Interviewer: The target is an archaeal YokE-like PH domain-containing protein: MSYEILVEIKRHVLENYSDALLREPIIIRRRLRIYLIDGTFIDVRYANLYEYSLHWQGKNKLIRVDTAPHYPQLSSYPRHLHLFTENNVIEDEVTSIGANPVDNVRSFLEFVFRKGKDP

The starting antibody Fv has heavy (HC) and light (LC) chains, each numbered sequentially: VH: EVQLVESGGGLIQPGGSLRLSCSASEFAINDRAMTWVRQAPGKGLEWVSIITVVGRTFYADSVKGRFSISRDDSRNTLYLQMNSLRAEDTAVYYCARKQRKVVNDPDGEGRMIWGQGTMVTVSS VL: QSALTQPPSASGSPGQSVTISCTGTRSDIELINHISWYQQHPGKAPKLIISEANKRPSGVPARFSGSKSGNRASLTVSGLQTEDEADYYCSSFNSFEFRLVFGTGTKVTVL

Designer: All structures and binding outcomes here are computed predictions, not measurements.

Interviewer: The first variant changes HC valine 102 to leucine and LC serine 95 to alanine, both in the third CDR loops. The start has no reliable pose to show their contacts. What happens to binding?

Designer: The pair is predicted to impair it. The pose stays uncertain, so contacts cannot say why.

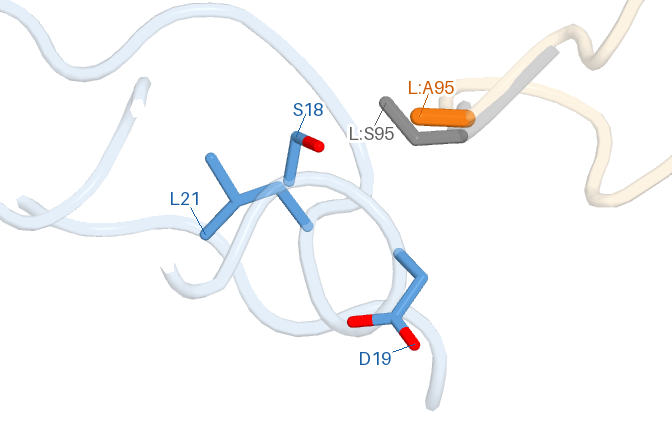
LC serine 95 (gray) to alanine (orange), with target Ser18, Asp19 and Leu21 (blue) and the old binder overlaid on the new pose. The close-ups each come from a single predicted structure, whose polar contacts are dashed; the text follows the consensus of the predictions, so the two can differ.

Interviewer: Might HC alanine 33 to serine, in CDR-H1, bind more poorly?

Designer: No, it is expected to bind better, and becomes the current lead. A credible pose emerges in which Ser33 hydrogen-bonds to target Glu93. A small hydroxyl plausibly suits that carboxylate.

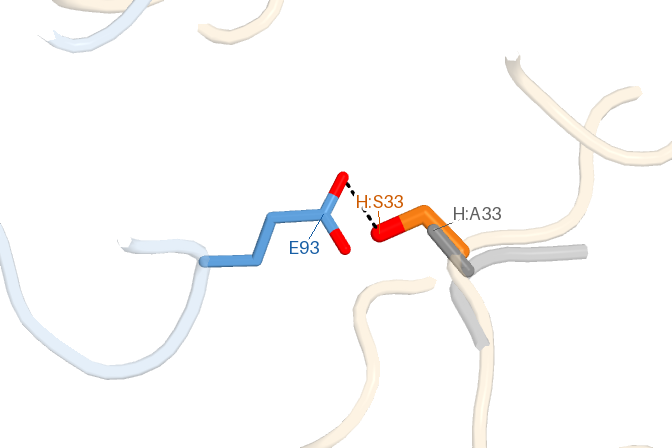
HC alanine 33 to serine, with target Glu93.

Interviewer: Take HC phenylalanine 58 to tyrosine in CDR-H2 and LC glutamate 30 to arginine in CDR-L1. Neither original consistently touches the target. Would binding stay the same?

Designer: No, predicted binding increases greatly, and both replacements are kept. LC Arg30 grazes target Tyr77, while HC Tyr58 makes no lasting contact. Among other shifts, HC Arg56 trades its hydrogen bond to target Ser96 for bonds to Ser107 and the Asp103 backbone. That resettling may explain the gain, but neither replacement can be credited alone.

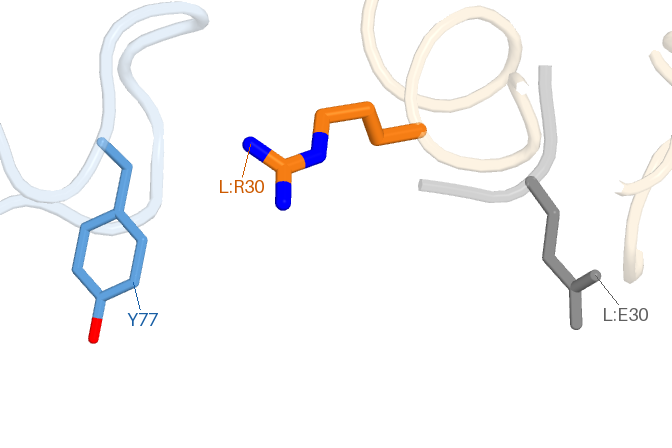
LC glutamate 30 to arginine, with target Tyr77 and the old binder overlaid on the new pose.

Interviewer: HC Lys98 in CDR-H3 forms salt bridges with target Glu91 and Glu93, and both it and LC Phe98 rest against Glu93. Does HC lysine 98 to arginine with LC phenylalanine 98 to tyrosine do anything?

Designer: Yes, it weakens modelled binding. The tyrosine adds hydrogen bonds to target Arg79 and the Thr95 backbone. The arginine keeps the salt bridges but loses the packing against Glu93, which may matter more.

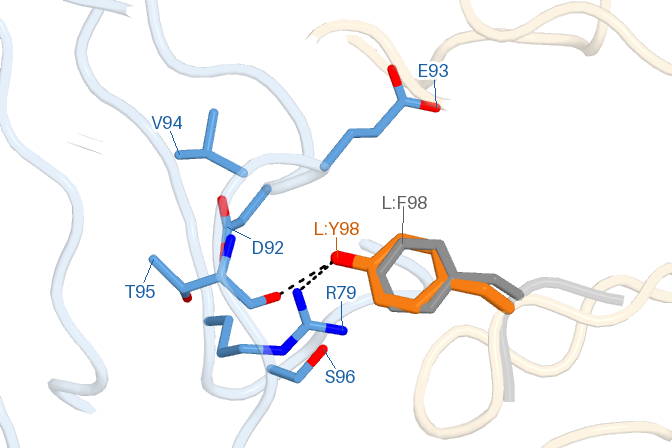
LC phenylalanine 98 to tyrosine, with target Arg79, Glu93 and Thr95.

Interviewer: LC Phe96 in CDR-L3 lies against target Ile97. Briefly, phenylalanine 96 to asparagine and binding?

Designer: That impairs it, by prediction. The asparagine only brushes target Arg79, and a hydrophobic contact is the likely loss.

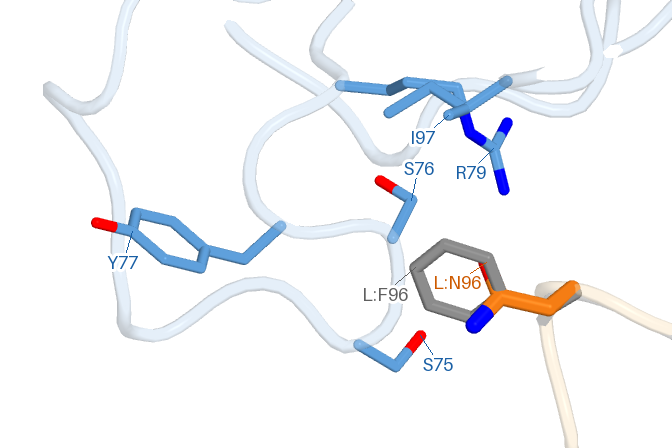
LC phenylalanine 96 to asparagine, with target Arg79 and Ile97.

Interviewer: Might combining HC lysine 98 to arginine with LC phenylalanine 96 to asparagine give poorer binding than the current lead?

Designer: Yes, poorer binding is expected. Here the asparagine does reach target Ile97 and hydrogen-bonds to its backbone. However, CDR-H3 loses packing against target Leu74, Glu91 and Glu93, which the new bonds apparently cannot offset.

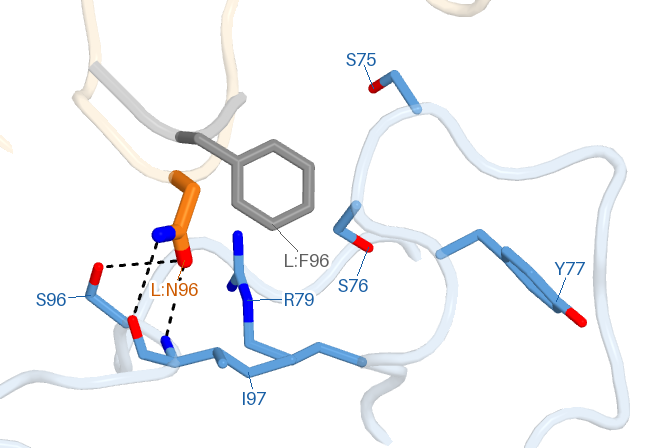
LC phenylalanine 96 to asparagine, with target Ser96 and Ile97.

Interviewer: If HC lysine 98 to arginine were the only difference, would binding remain the same?

Designer: No, it is predicted to decrease. The salt bridges survive, but packing against target Glu93 goes, as does that of HC Arg100 against target Glu91 and HC Lys101 against target Leu74. The broader guanidinium group seems to unsettle the loop despite carrying the same charge.

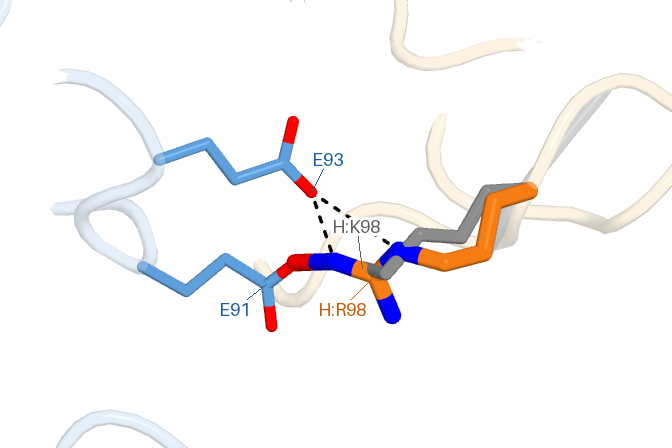
HC lysine 98 to arginine, with target Glu91 and Glu93.

Interviewer: HC Ser33 and LC Phe98 both contact target Glu93. Does HC serine 33 to lysine with LC phenylalanine 98 to tyrosine affect binding at all?

Designer: Yes, predicted binding weakens sharply, and no dependable pose remains. A long lysine may not fit where serine does, though this variant doesn't isolate it.

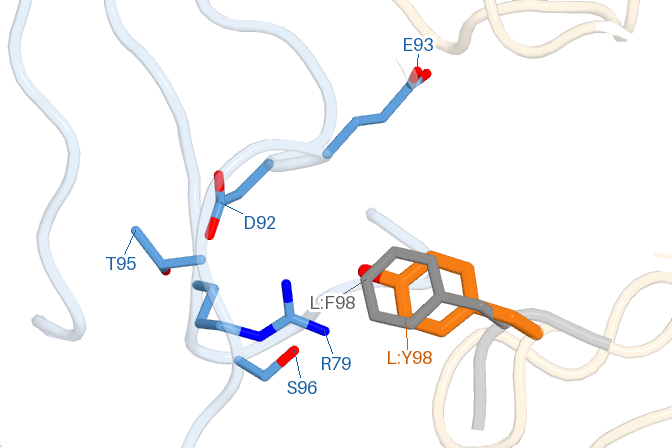
LC phenylalanine 98 to tyrosine, with target Arg79, Glu93 and Thr95.

Interviewer: LC Phe93 in CDR-L3 only skims target Glu91. What does phenylalanine 93 to asparagine do to binding?

Designer: It impairs it severely in the model. The asparagine hydrogen-bonds to Glu91, but HC Lys98 and Arg100 lose their packing against the target glutamates. The ring perhaps supports the neighbouring loops.

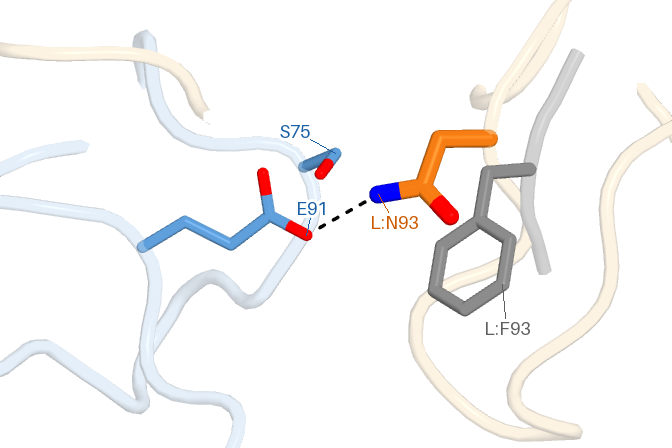
LC phenylalanine 93 to asparagine, with target Ser75 and Glu91.

Interviewer: HC Arg100 sits against target Ile90 and Glu91, and LC His34 in CDR-L1 against target Leu74 and Ser75. Might HC arginine 100 to proline with LC histidine 34 to phenylalanine bind more poorly?

Designer: No, better binding is expected, making this the current lead. The proline keeps only the Ile90 contact. The phenylalanine keeps histidine's partners and adds target Gln73, which HC Lys101 now also reaches. Proline may stiffen CDR-H3 while the less polar ring packs better, but their contributions cannot be separated.

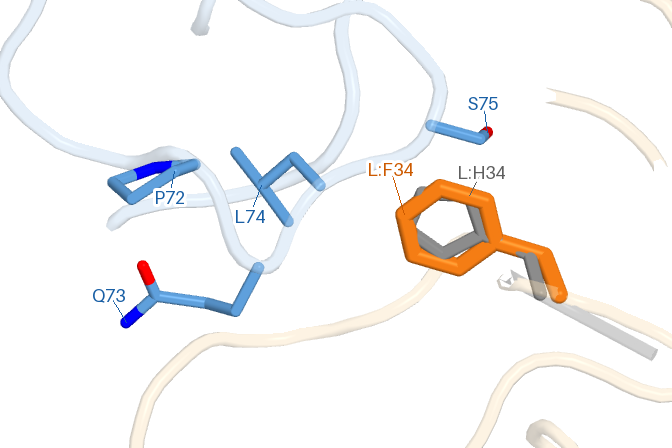
LC histidine 34 to phenylalanine, with target Gln73, Leu74 and Ser75.

Interviewer: HC Val53 in CDR-H2 nestles against target Glu93 and Phe111, and HC Pro100 against target Ile90. With valine 53 to glutamate and proline 100 to leucine, would binding hold steady?

Designer: No, computed binding decreases. The glutamate gains a salt bridge with target Lys115 but gives up valine's packing, and the leucine shifts to target Glu91 and Glu93. Leaving Phe111 and Ile90 probably costs hydrophobic contact.

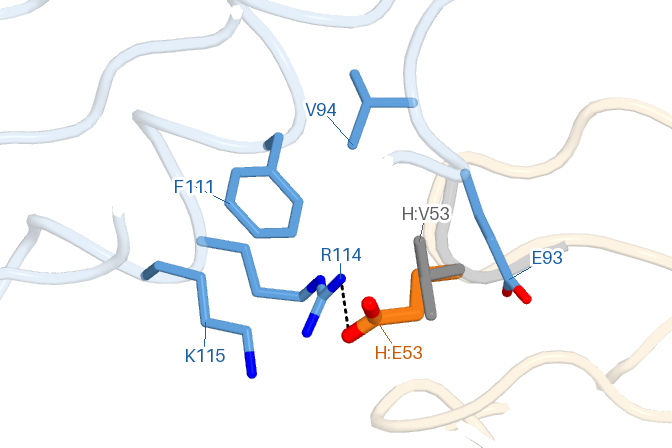
HC valine 53 to glutamate, with target Phe111, Arg114 and Lys115.

Interviewer: HC Val103 touches target Tyr71, Gln73, Leu74 and Val89, and LC Phe98 touches target Glu93. Does HC valine 103 to phenylalanine with LC phenylalanine 98 to leucine change anything?

Designer: Yes, it greatly weakens predicted binding. HC Phe103 loses Leu74, LC Leu98 leaves Glu93 and just grazes target Ser96, and LC Phe96 comes off target Ile97. The new ring may be too bulky, the leucine too small, or both.

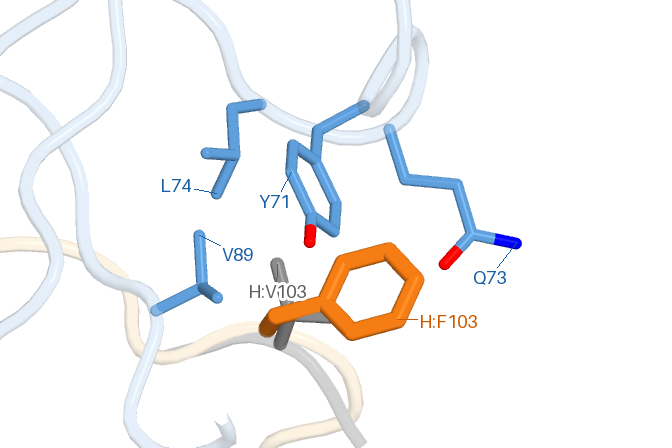
HC valine 103 to phenylalanine, with target Tyr71, Gln73, Leu74 and Val89.

Interviewer: HC Asn30 in CDR-H1 hydrogen-bonds through its backbone to target Arg114. What about asparagine 30 to glutamate, with LC phenylalanine 98 to tyrosine beside target Glu93?

Designer: No real effect is predicted, so the current lead stays. The glutamate keeps the backbone bond and leans on Arg114, and the tyrosine again bonds to target Arg79 and Thr95. HC Arg56 loses its bond to target Asp103, so gains and losses may cancel.

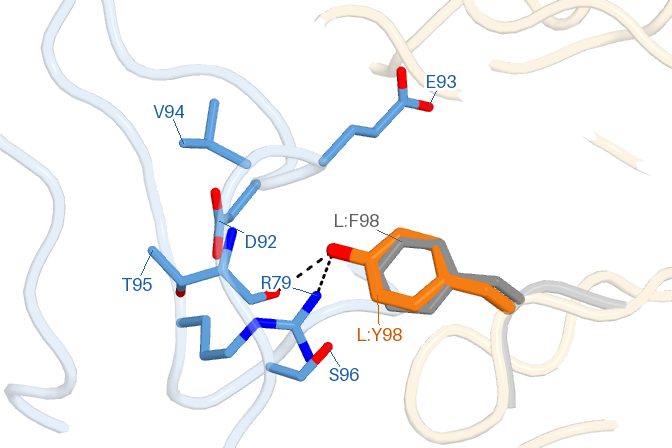
LC phenylalanine 98 to tyrosine, with target Arg79, Glu93 and Thr95.

Interviewer: HC Thr52 in CDR-H2 scarcely reaches target Glu93. Might threonine 52 to lysine bind more poorly?

Designer: Yes, poorer binding is expected. The lysine hydrogen-bonds to the Glu93 backbone, but HC Asn30, Val54 and Arg56 lose contacts with target Arg114, Val94 and Asp103, respectively. HC Arg32 also nears the like-charged target Lys115. The longer side chain probably displaces the surrounding loops.

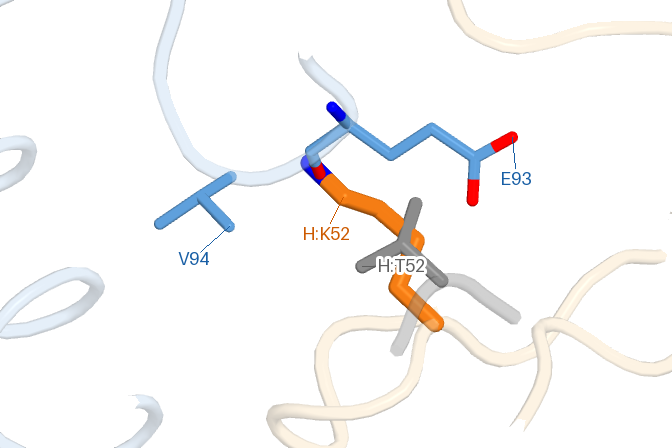
HC threonine 52 to lysine, with target Glu93 and Val94.

Interviewer: Which design is best overall?

Designer: The one carrying HC Ser33, Tyr58 and Pro100 with LC Arg30 and Phe34. It has a confidently modelled interface and is predicted to bind far better than the start: VH: EVQLVESGGGLIQPGGSLRLSCSASEFAINDRSMTWVRQAPGKGLEWVSIITVVGRTYYADSVKGRFSISRDDSRNTLYLQMNSLRAEDTAVYYCARKQPKVVNDPDGEGRMIWGQGTMVTVSS VL: QSALTQPPSASGSPGQSVTISCTGTRSDIRLINFISWYQQHPGKAPKLIISEANKRPSGVPARFSGSKSGNRASLTVSGLQTEDEADYYCSSFNSFEFRLVFGTGTKVTVL

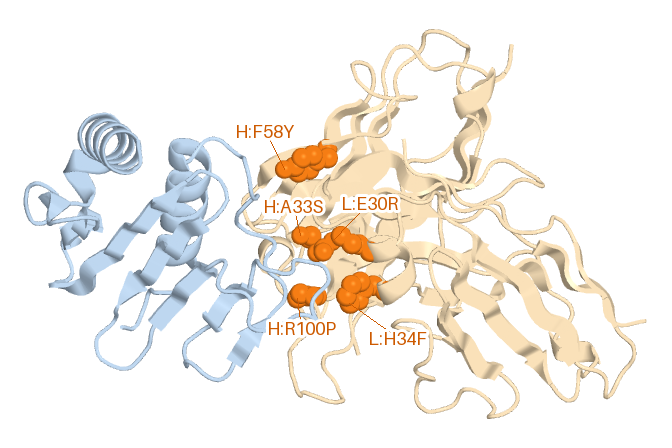
The final complex, with the target pale blue, the binder pale orange and the replaced side chains as orange spheres.

Interviewer: What does this target want from a binder?

Designer: The predictions favor lysine at HC 98 against target Glu91 and Glu93, with a small hydrogen-bond donor at HC 33. They favor compact hydrophobic residues at HC 53 and 54 against target Phe111, and at HC 103, where CDR-H3 pairs its backbone with target Val89 and Glu91. HC Pro100 and LC Phe34 are favored together, as are HC Tyr58 and LC Arg30. Aromatic rings seem worth keeping at LC 93, LC 96 and probably LC 98.

The predictions disfavor bulkier residues crowding target Glu93, and trading close packing for an extra hydrogen bond or salt bridge.